Computed effects of substitutions in an antibody Fv against quinol monooxygenase YgiN

The target is quinol monooxygenase YgiN from Alphaproteobacteria; the sequence shown may be one domain of it.

Target sequence: MLLIVGTIRIAPERLAEARPAMRKVIAASRKEAGCLEYAYAEDIQDPGLIHITERWASQAAFDDHFVSGHIAEWCGAWKNLGIFERKLSIYEVGEPQAIPLRAQVKIA

Starting antibody Fv (HC, heavy chain; LC, light chain; residues numbered sequentially along each chain): VH: EVKLVESGGDLVKPGGSLKLSCAASGFTSDLYVESWVRQTPDKRLEWVATIFSIRGSKYYPDSVKGRFTISRDNAKNTLYLQIDSLKSEDTAIYFCARWEIEENMDYWGQGTSVTVSS VL: DIVMTQSPATLSVTPGDRVSLSCRASQTIDDHLHWYQQKSHESPRLLIKFASIRASGIPSRFSGSGSGSDFTLSINSVEPEDVGVYYCQNIKNHQRTFGGGTKLEIK

Modelled complex:
């Protein structure tokens, strides 16, 4: 299982312009075989910083994603959208373990 | 200027081994896919090996599995193809090709010639 | 491995003709198909990427269409410099398999 985490940066005033392209690559990536998680999230304290989280079932699934048409389209849009400063790391990870839920408080 | 240059092609006997090299220069990205593609005398193009830059994953067609090994020396920026148990059907011009992920473009060398003959 | 089948094996044409080259995959590959042109004594040249997108510097007379398993390369007005062999390539499932090629000739 592969975990990809990191960030990209865009000028905050251009984020609304970029959202349709981001939605498109996310939707297409979530449909790929072996995609377990694919999300972009805005940083609450740093406008224009976008956190990326991906999980892939195997190296082969990630490799197919990496050369896919929707990734080519997304990468091709970066210059026009002013997206820069990609900082991604890839980790080989085991099965996730859920952190146990707190005991619910029984009060009405 | 980006450039790929193959070398190491030779005249060899069946059952022998050969190691081909592809020197890459001028590339600035670490996001690429490099492949060996051969062209047989009848002009057919045959993919024979691929390596992905990120984690070095390697892929081969069924026709050459177990005989062909792709590898890369990142310090020398050089791609290799080890060919073992050479057969007459391995006679071809061997190209290296590189797909640049961020540029969404590919690059090809000029090829190196391998002839397998008794 | 995914098998790519090209037809016809040879096309003999007159300059100005509109032609279509066919490529069929043995299983669905979505739009993960490239088209290459190879002229005599040259390395292959990328024409069309991802079934329908012209590569940089490729004339507008070249176009690609199709998805899934059936693909077409079209040349809307053949020029003498288009003589060569045209190959399709699958890139799905970590493979890079080529079709057998279509040779384009001038009558």
């Amino acid at each position: 299982m592969l975990l990809i985490v990191g960030t990209i940066r865009i000028a905050p005033e251009r984020l609304a312009e970029a959202r349709p392209a981001m939605r498109k690559v996310i939707a297409a990536s979530r449909k790929e075989a072996g995609c377990l998680e694919y999300a972009y999230a805005e940083d609450i304290q740093d406008p224009g910083l976008i956190h990326i989280t991906e999980r892939w079932a195997s190296q082969a699934a990630f490799d197919d994603h990496f050369v896919s048409g929707h990734i080519a389209e997304w990468c091709g849009a970066w210059k026009n959208l002013g997206i820069f400063e990609r900082k991604l790391s890839i980790y080989e990870v085991g099965e996730p373990q859920a952190i146990p839920l707190r005991a619910q408080v029984k009060i009405a | 200027e980006v450039k790929l240059v193959e070398s190491g092609g030779d005249l060899v006997k069946p059952g022998g081994s050969l190691k081909l090299s592809c020197a890459a220069s001028g590339f600035t990205s670490d996001l690429y896919v490099e492949s060996w593609v051969r062209q047989t005398p009848d002009k057919r193009l045959e993919w024979v090996a691929t390596i992905f830059s990120i984690r070095g994953s390697k892929y081969y067609p069924d026709s050459v599995k177990g005989r062909f090994t792709i590898s890369r020396d990142n310090a020398k920026n050089t791609l290799y193809l080890q060919i073992d148990s050479l057969k007459s059907e391995d006679t071809a011009i061997y190209f290296c090709a590189r797909w640049e992920i961020e540029e969404n473009m590919d690059y090809w060398g000029q090829g190196t010639s391998v002839t397998v003959s008794s | 491995d995914i098998v790519m089948t090209q037809s016809p094996a040879t096309l003999s044409v007159t300059p100005g003709d509109r032609v279509s080259l066919s490529c069929r995959a043995s299983q669905t590959i979505d739009d993960h198909l490239h088209w290459y042109q190879q002229k005599s004594h040259e390395s292959p040249r990328l024409l069309i990427k991802f079934a329908s997108i012209r590569a940089s510097g490729i004339p507008s007379r070249f176009s690609g269409s199709g998805s899934g398993s059936d693909f077409t390369l079209s040349i809307n007005s053949v020029e003498p410099e288009d003589v060569g062999v045209y190959y399709c390539q699958n890139i799905k499932n970590h493979q890079r398999t080529f079709g057998g090629g279509t040779k384009l000739e001038i009558k």

All structures and binding effects described here are computed predictions, and none has been measured.

The first design makes two substitutions in the starting sequence, HC L31N and LC D31N. It is predicted to bind about as well as its parent, which is kept. HC L31, in CDR-H1, packs against target F66, and N31 still does. LC D31, in CDR-L1, only grazes target G69, and its replacement makes no lasting contact. HC I101 additionally reaches target V67. The retained F66 contact may be why so little changes, even though asparagine is more polar than leucine.

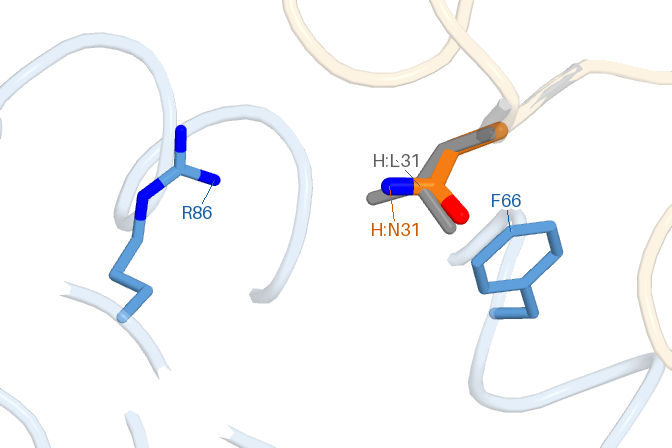
Close-up of HC L31N with target F66 and R86; here the old side chain is gray, the new one orange and the target's residues blue. Each close-up shows one of several predicted models, with close polar atoms joined by dashes; the text counts only contacts that most of the models share.

The next design carries HC F52H, in CDR-H2. Its computed binding is level with the parent's, and the substitution is not carried forward. F52 lies against target D63 and V67; H52 keeps D63 but loses V67. Histidine is smaller and more polar than phenylalanine but still aromatic, which may let it stand in tolerably here.

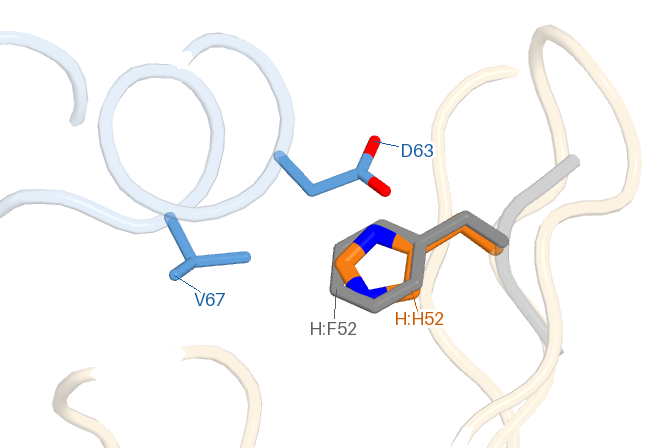
Close-up of HC F52H with target D63 and V67.

HC V33T alters CDR-H1. This design, too, is predicted to be neither clearly stronger nor weaker, so the parent stands. V33 touches target V67 only lightly, while T33 lightly touches both F66 and V67. HC I101 also gains a contact with V67. Valine and threonine are close in size, which probably accounts for the small effect at a position with little contact to lose.

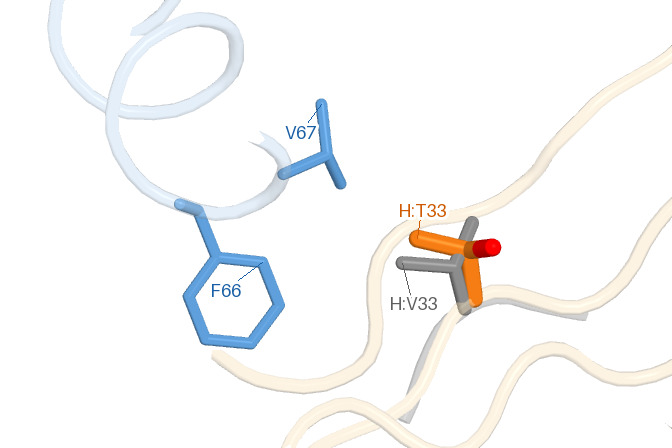
Close-up of HC V33T with target F66 and V67.

HC I101L is a single substitution in CDR-H3. It is computed to be favorable, and the design becomes the new parent. I101 packs on target F66 alone; L101 covers F66, I71 and C75. Around it, HC L31 and HC E102 both come to rest on target W78, and HC V33 on F66. The two side chains are equal in size and equally nonpolar, so the likely advantage is leucine's different branching, which here goes with a broader hydrophobic contact.

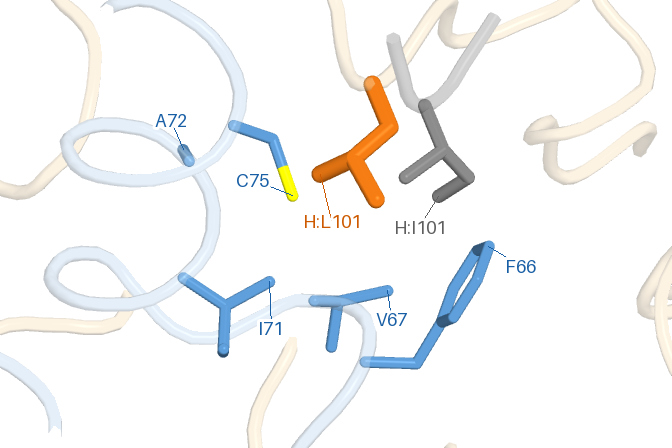
Close-up of HC I101L with target F66, V67, I71, A72 and C75.

Two substitutions are combined next: HC R55F in CDR-H2 and LC R96V in CDR-L3. Together they are computed to be unfavorable, and the parent is retained. HC R55 packs on target L2, Q59 and I90, hydrogen-bonds to Q59 and forms a salt bridge with E92. F55 keeps all the packing but neither polar interaction. LC R96 only brushes target V67, and V96 has no steady contact. The loss of a positive charge opposite E92 is a plausible cause, though the pair does not isolate it.

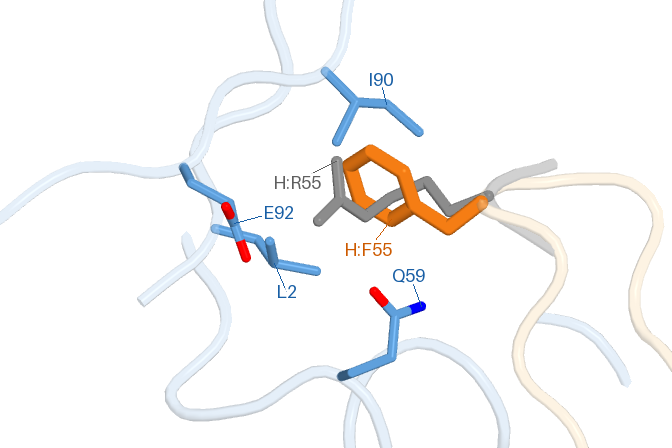
Close-up of HC R55F with target L2, Q59, I90 and E92.

HC Y32P in CDR-H1 is paired with HC S57A in CDR-H2. The design is predicted to bind much more weakly than the parent and is set aside. S57 packs on target Q59 and hydrogen-bonds to D63; A57 retains only the packing. Y32 has a slight contact with target F66 that P32 lacks, and HC L31 no longer reaches W78. Alanine cannot replace the serine hydroxyl, which may contribute, but proline also restricts the backbone, and the two effects cannot be separated.

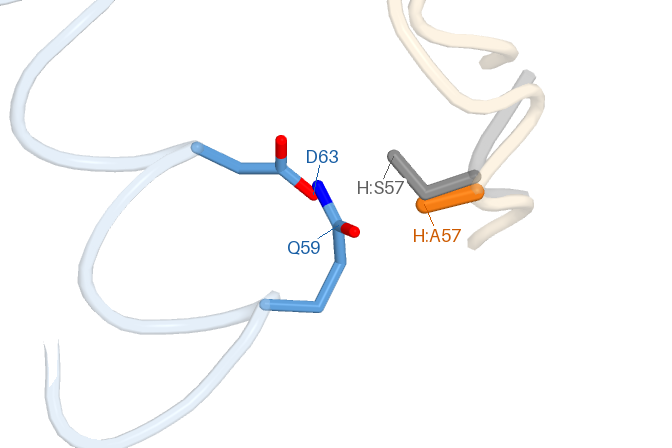
Close-up of HC S57A with target Q59 and D63.

HC S57V and HC Y59F both fall in CDR-H2. This design is also computed to be strongly unfavorable, leaving the parent in place. In the parent, S57 and Y59 each hydrogen-bond to target D63. V57 keeps only its packing on Q59, and F59 barely meets D63. HC R55 loses its packing on L2 and Q59, and HC L101 its contact with I71. The light chain gains some contacts: H32 hydrogen-bonds to the backbone of D64, K92 packs on D64 and I91 on V67. They do not appear to compensate. Both substitutions remove a hydroxyl facing an acidic residue, a likely shared cause.

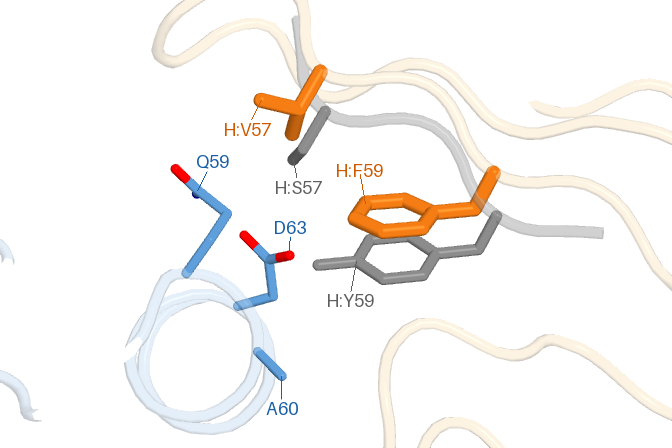
Close-up of HC S57V and HC Y59F with target Q59, A60 and D63.

In another design, HC V33Y and HC I54Y place tyrosines in CDR-H1 and CDR-H2. It is predicted to bind more weakly, and neither change is kept. V33 packs on target F66, whereas Y33 packs on V67. Y54 holds the contacts of I54 with F62, F66 and I90 and adds a hydrogen bond to D63. HC L31, however, loses W78. The added bulk may disturb the neighboring packing, but the contacts do not show which tyrosine is responsible.

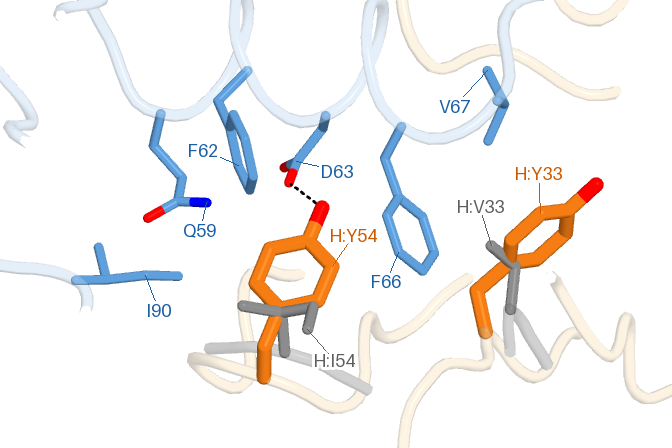
Close-up of HC I54Y and HC V33Y with target Q59, F62, D63, F66, V67 and I90.

HC R55W is tried together with LC N93K, in CDR-L3. The combination is computed to be unfavorable, and the parent stays. W55 packs only on target Q59, giving up L2, I90, the hydrogen bond to Q59 and the salt bridge with E92. HC S57 also loses its packing on Q59. LC K93 preserves the hydrogen bond that N93 makes through its own backbone to target D64. As with phenylalanine at this position, an uncharged aromatic cannot pair with E92, which may be part of the cost.

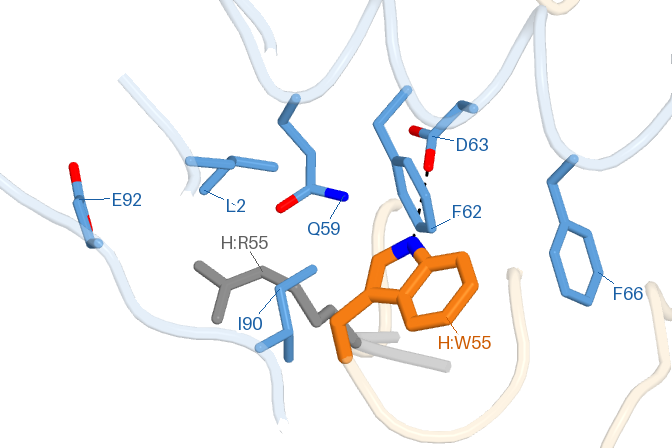
Close-up of HC R55W with target L2, Q59, F62, D63, F66, I90 and E92.

HC F52L stands alone, and it is predicted to bind more weakly than the parent, which is retained. F52 now packs on target D63, F66 and V67; L52 keeps the first two and loses V67. HC S57 exchanges its packing on Q59 for a hydrogen bond, and LC H94 gains D63 and D64, while HC L101 loses I71 and LC H32 loses S68. Loss of V67 cannot be the whole explanation, since histidine lost it in the earlier background at little predicted cost. Leucine's lack of an aromatic ring is a possible difference.

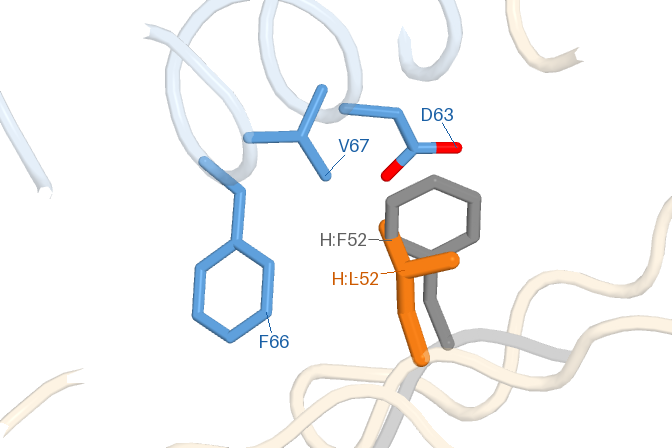
Close-up of HC F52L with target D63, F66 and V67.

HC F52R accompanies HC N104V, in CDR-H3. The design is computed to be far less favorable than its parent and goes no further. R52 packs on target D63 and hydrogen-bonds to its backbone, but F66 and V67 are lost. N104 packs on A72 and its side chain hydrogen-bonds to the backbone there; V104 only packs. HC L31 also loses W78. Putting a charged side chain where a hydrophobic ring met F66 and V67 is a reasonable suspect, although the valine may share the blame.

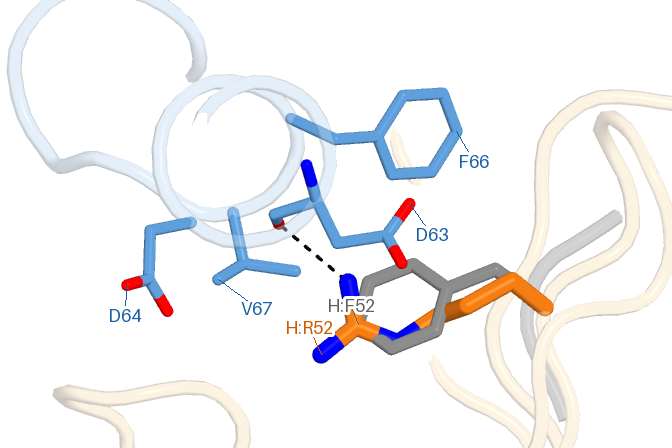
Close-up of HC F52R with target D63, D64, F66 and V67.

HC Y59L and HC L101Y change CDR-H2 and CDR-H3 at once. Predicted binding is much weaker, and the parent is unchanged. Y101 retains target F66, I71 and C75, and adds a side-chain hydrogen bond to the backbone of F66 and a backbone-to-backbone one with G76. L59, by contrast, has no steady contact, so the packing and hydrogen bond of Y59 at D63 vanish. HC F52 also leaves D63, and HC R55 and S57 lose packing on Q59. New contacts, a salt bridge from HC E103 to K79 and packing of LC H94 on D64, do not offset this. The nonpolar leucine at 59 is the likelier problem, but the pair leaves that unproven.

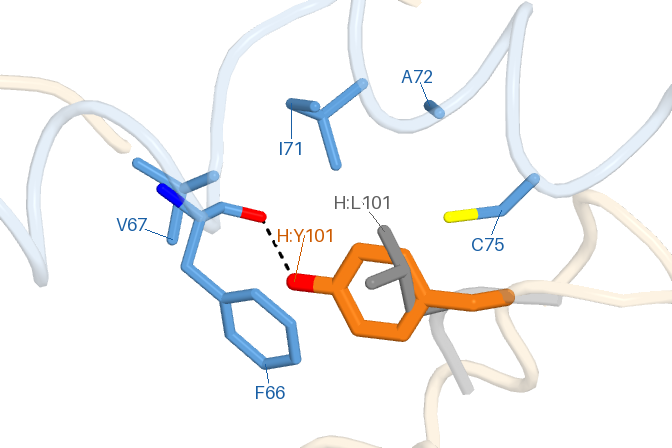
Close-up of HC L101Y with target F66, V67, I71, A72 and C75.

HC Y32W exchanges one aromatic residue for another in CDR-H1. The design is predicted to match the parent closely and does not replace it. Both Y32 and W32 only skim target F66. With so little contact before or after, a small effect is unsurprising.

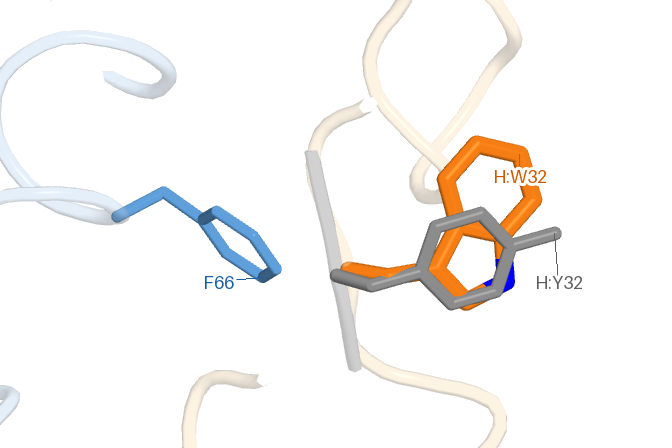
Close-up of HC Y32W with target F66.

HC R55G and HC N104G both cut a side chain back to hydrogen. This design is computed to be about equal to the parent, which is kept. G55 barely meets target Q59, so the packing on L2 and I90, the hydrogen bond to Q59 and the salt bridge with E92 all go. G104 loses A72 entirely. HC L31 and E102 leave W78, and HC S57 loses its packing on Q59. In return, HC L31 packs on R86, HC I54 makes a backbone hydrogen bond to Q59, and LC H94 packs on D64. These gains look modest beside the losses, and the contacts do not explain the even result.

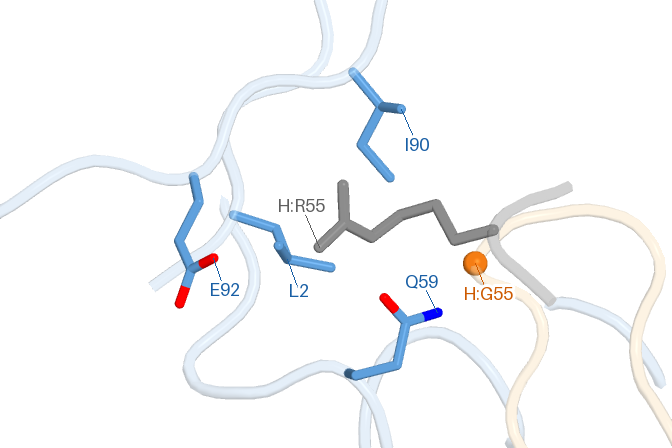
Close-up of HC R55G with target L2, Q59, I90 and E92.

HC D106M in CDR-H3 is joined by LC H94N in CDR-L3. The design is predicted to bind more tightly and becomes the new parent. Neither D106 nor M106 has a steady target contact. LC H94 packs on target A60 and hydrogen-bonds through its backbone to D64. N94 keeps that backbone bond, adds side-chain hydrogen bonds to the backbones of A60 and D64, and packs on D63, while HC I54 loses F62. Asparagine's compact polar amide suits these contacts, but the share owed to D106M is unknown.

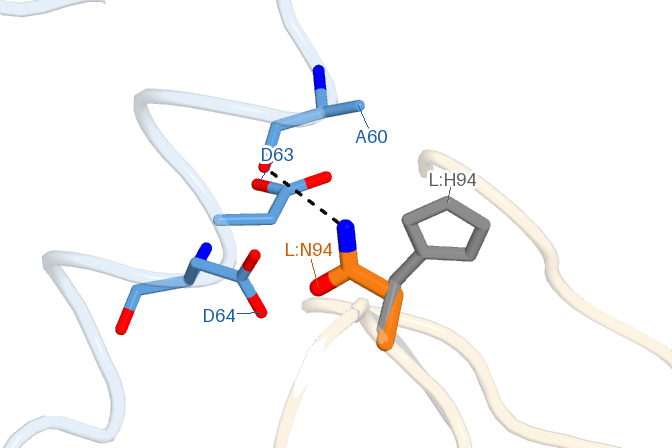
Close-up of LC H94N with target A60, D63 and D64.

HC L101I restores isoleucine in CDR-H3. It is computed to be unfavorable, and the parent is retained. L101 packs on target F66, I71, A72 and C75; I101 keeps only F66, and HC L31 loses W78. This mirrors the earlier exchange in the opposite direction, again suggesting that side-chain shape matters here, since size and polarity barely differ.

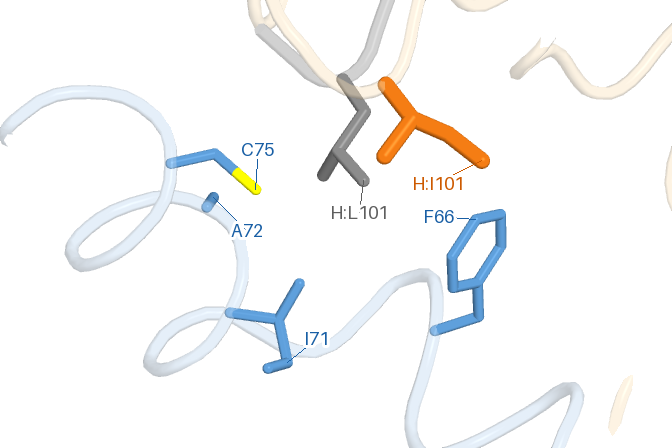
Close-up of HC L101I with target F66, I71, A72 and C75.

The best design overall therefore combines HC I101L, HC D106M and LC H94N, and is predicted to bind more tightly than the starting antibody.

Sequence of the best design: VH: EVKLVESGGDLVKPGGSLKLSCAASGFTSDLYVESWVRQTPDKRLEWVATIFSIRGSKYYPDSVKGRFTISRDNAKNTLYLQIDSLKSEDTAIYFCARWELEENMMYWGQGTSVTVSS VL: DIVMTQSPATLSVTPGDRVSLSCRASQTIDDHLHWYQQKSHESPRLLIKFASIRASGIPSRFSGSGSGSDFTLSINSVEPEDVGVYYCQNIKNNQRTFGGGTKLEIK

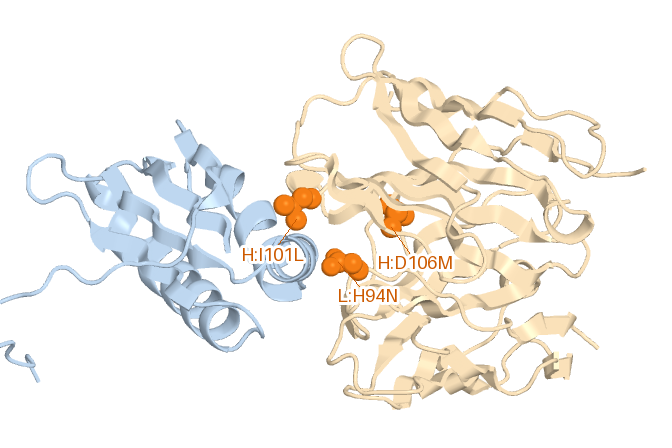
The whole complex, with the target pale blue, the binder pale orange and the side chains that differ from the start shown as orange spheres.

For this target, the predictions favor a hydrophobic heavy-chain center bordered by polar contacts. The clearest preference is leucine at HC 101, against target F66, I71, A72 and C75: isoleucine is worse in both directions of exchange, while tyrosine was tried only alongside Y59L. At HC 52, an aromatic residue facing D63, F66 and V67 is favored; leucine is weaker, and arginine appears only in a much weaker pair. Serine at HC 57 and tyrosine at HC 59 supply hydrogen bonds to acidic D63. Every design that removes either one is predicted to be far weaker, though none tests one alone, so nonpolar replacements are best avoided.

Other positions call for more caution. Arginine at HC 55 can engage Q59 and E92, and both designs with a bulky aromatic there are weaker, yet glycine, paired with N104G, costs little. HC 33 accepts threonine, but tyrosines at 33 and 54 together are unfavorable. HC 32 accepts tryptophan, while proline occurs only in a much weaker pair. On the light chain, asparagine at 94 offers polar contacts to A60, D63 and D64, with its benefit still tied to HC D106M.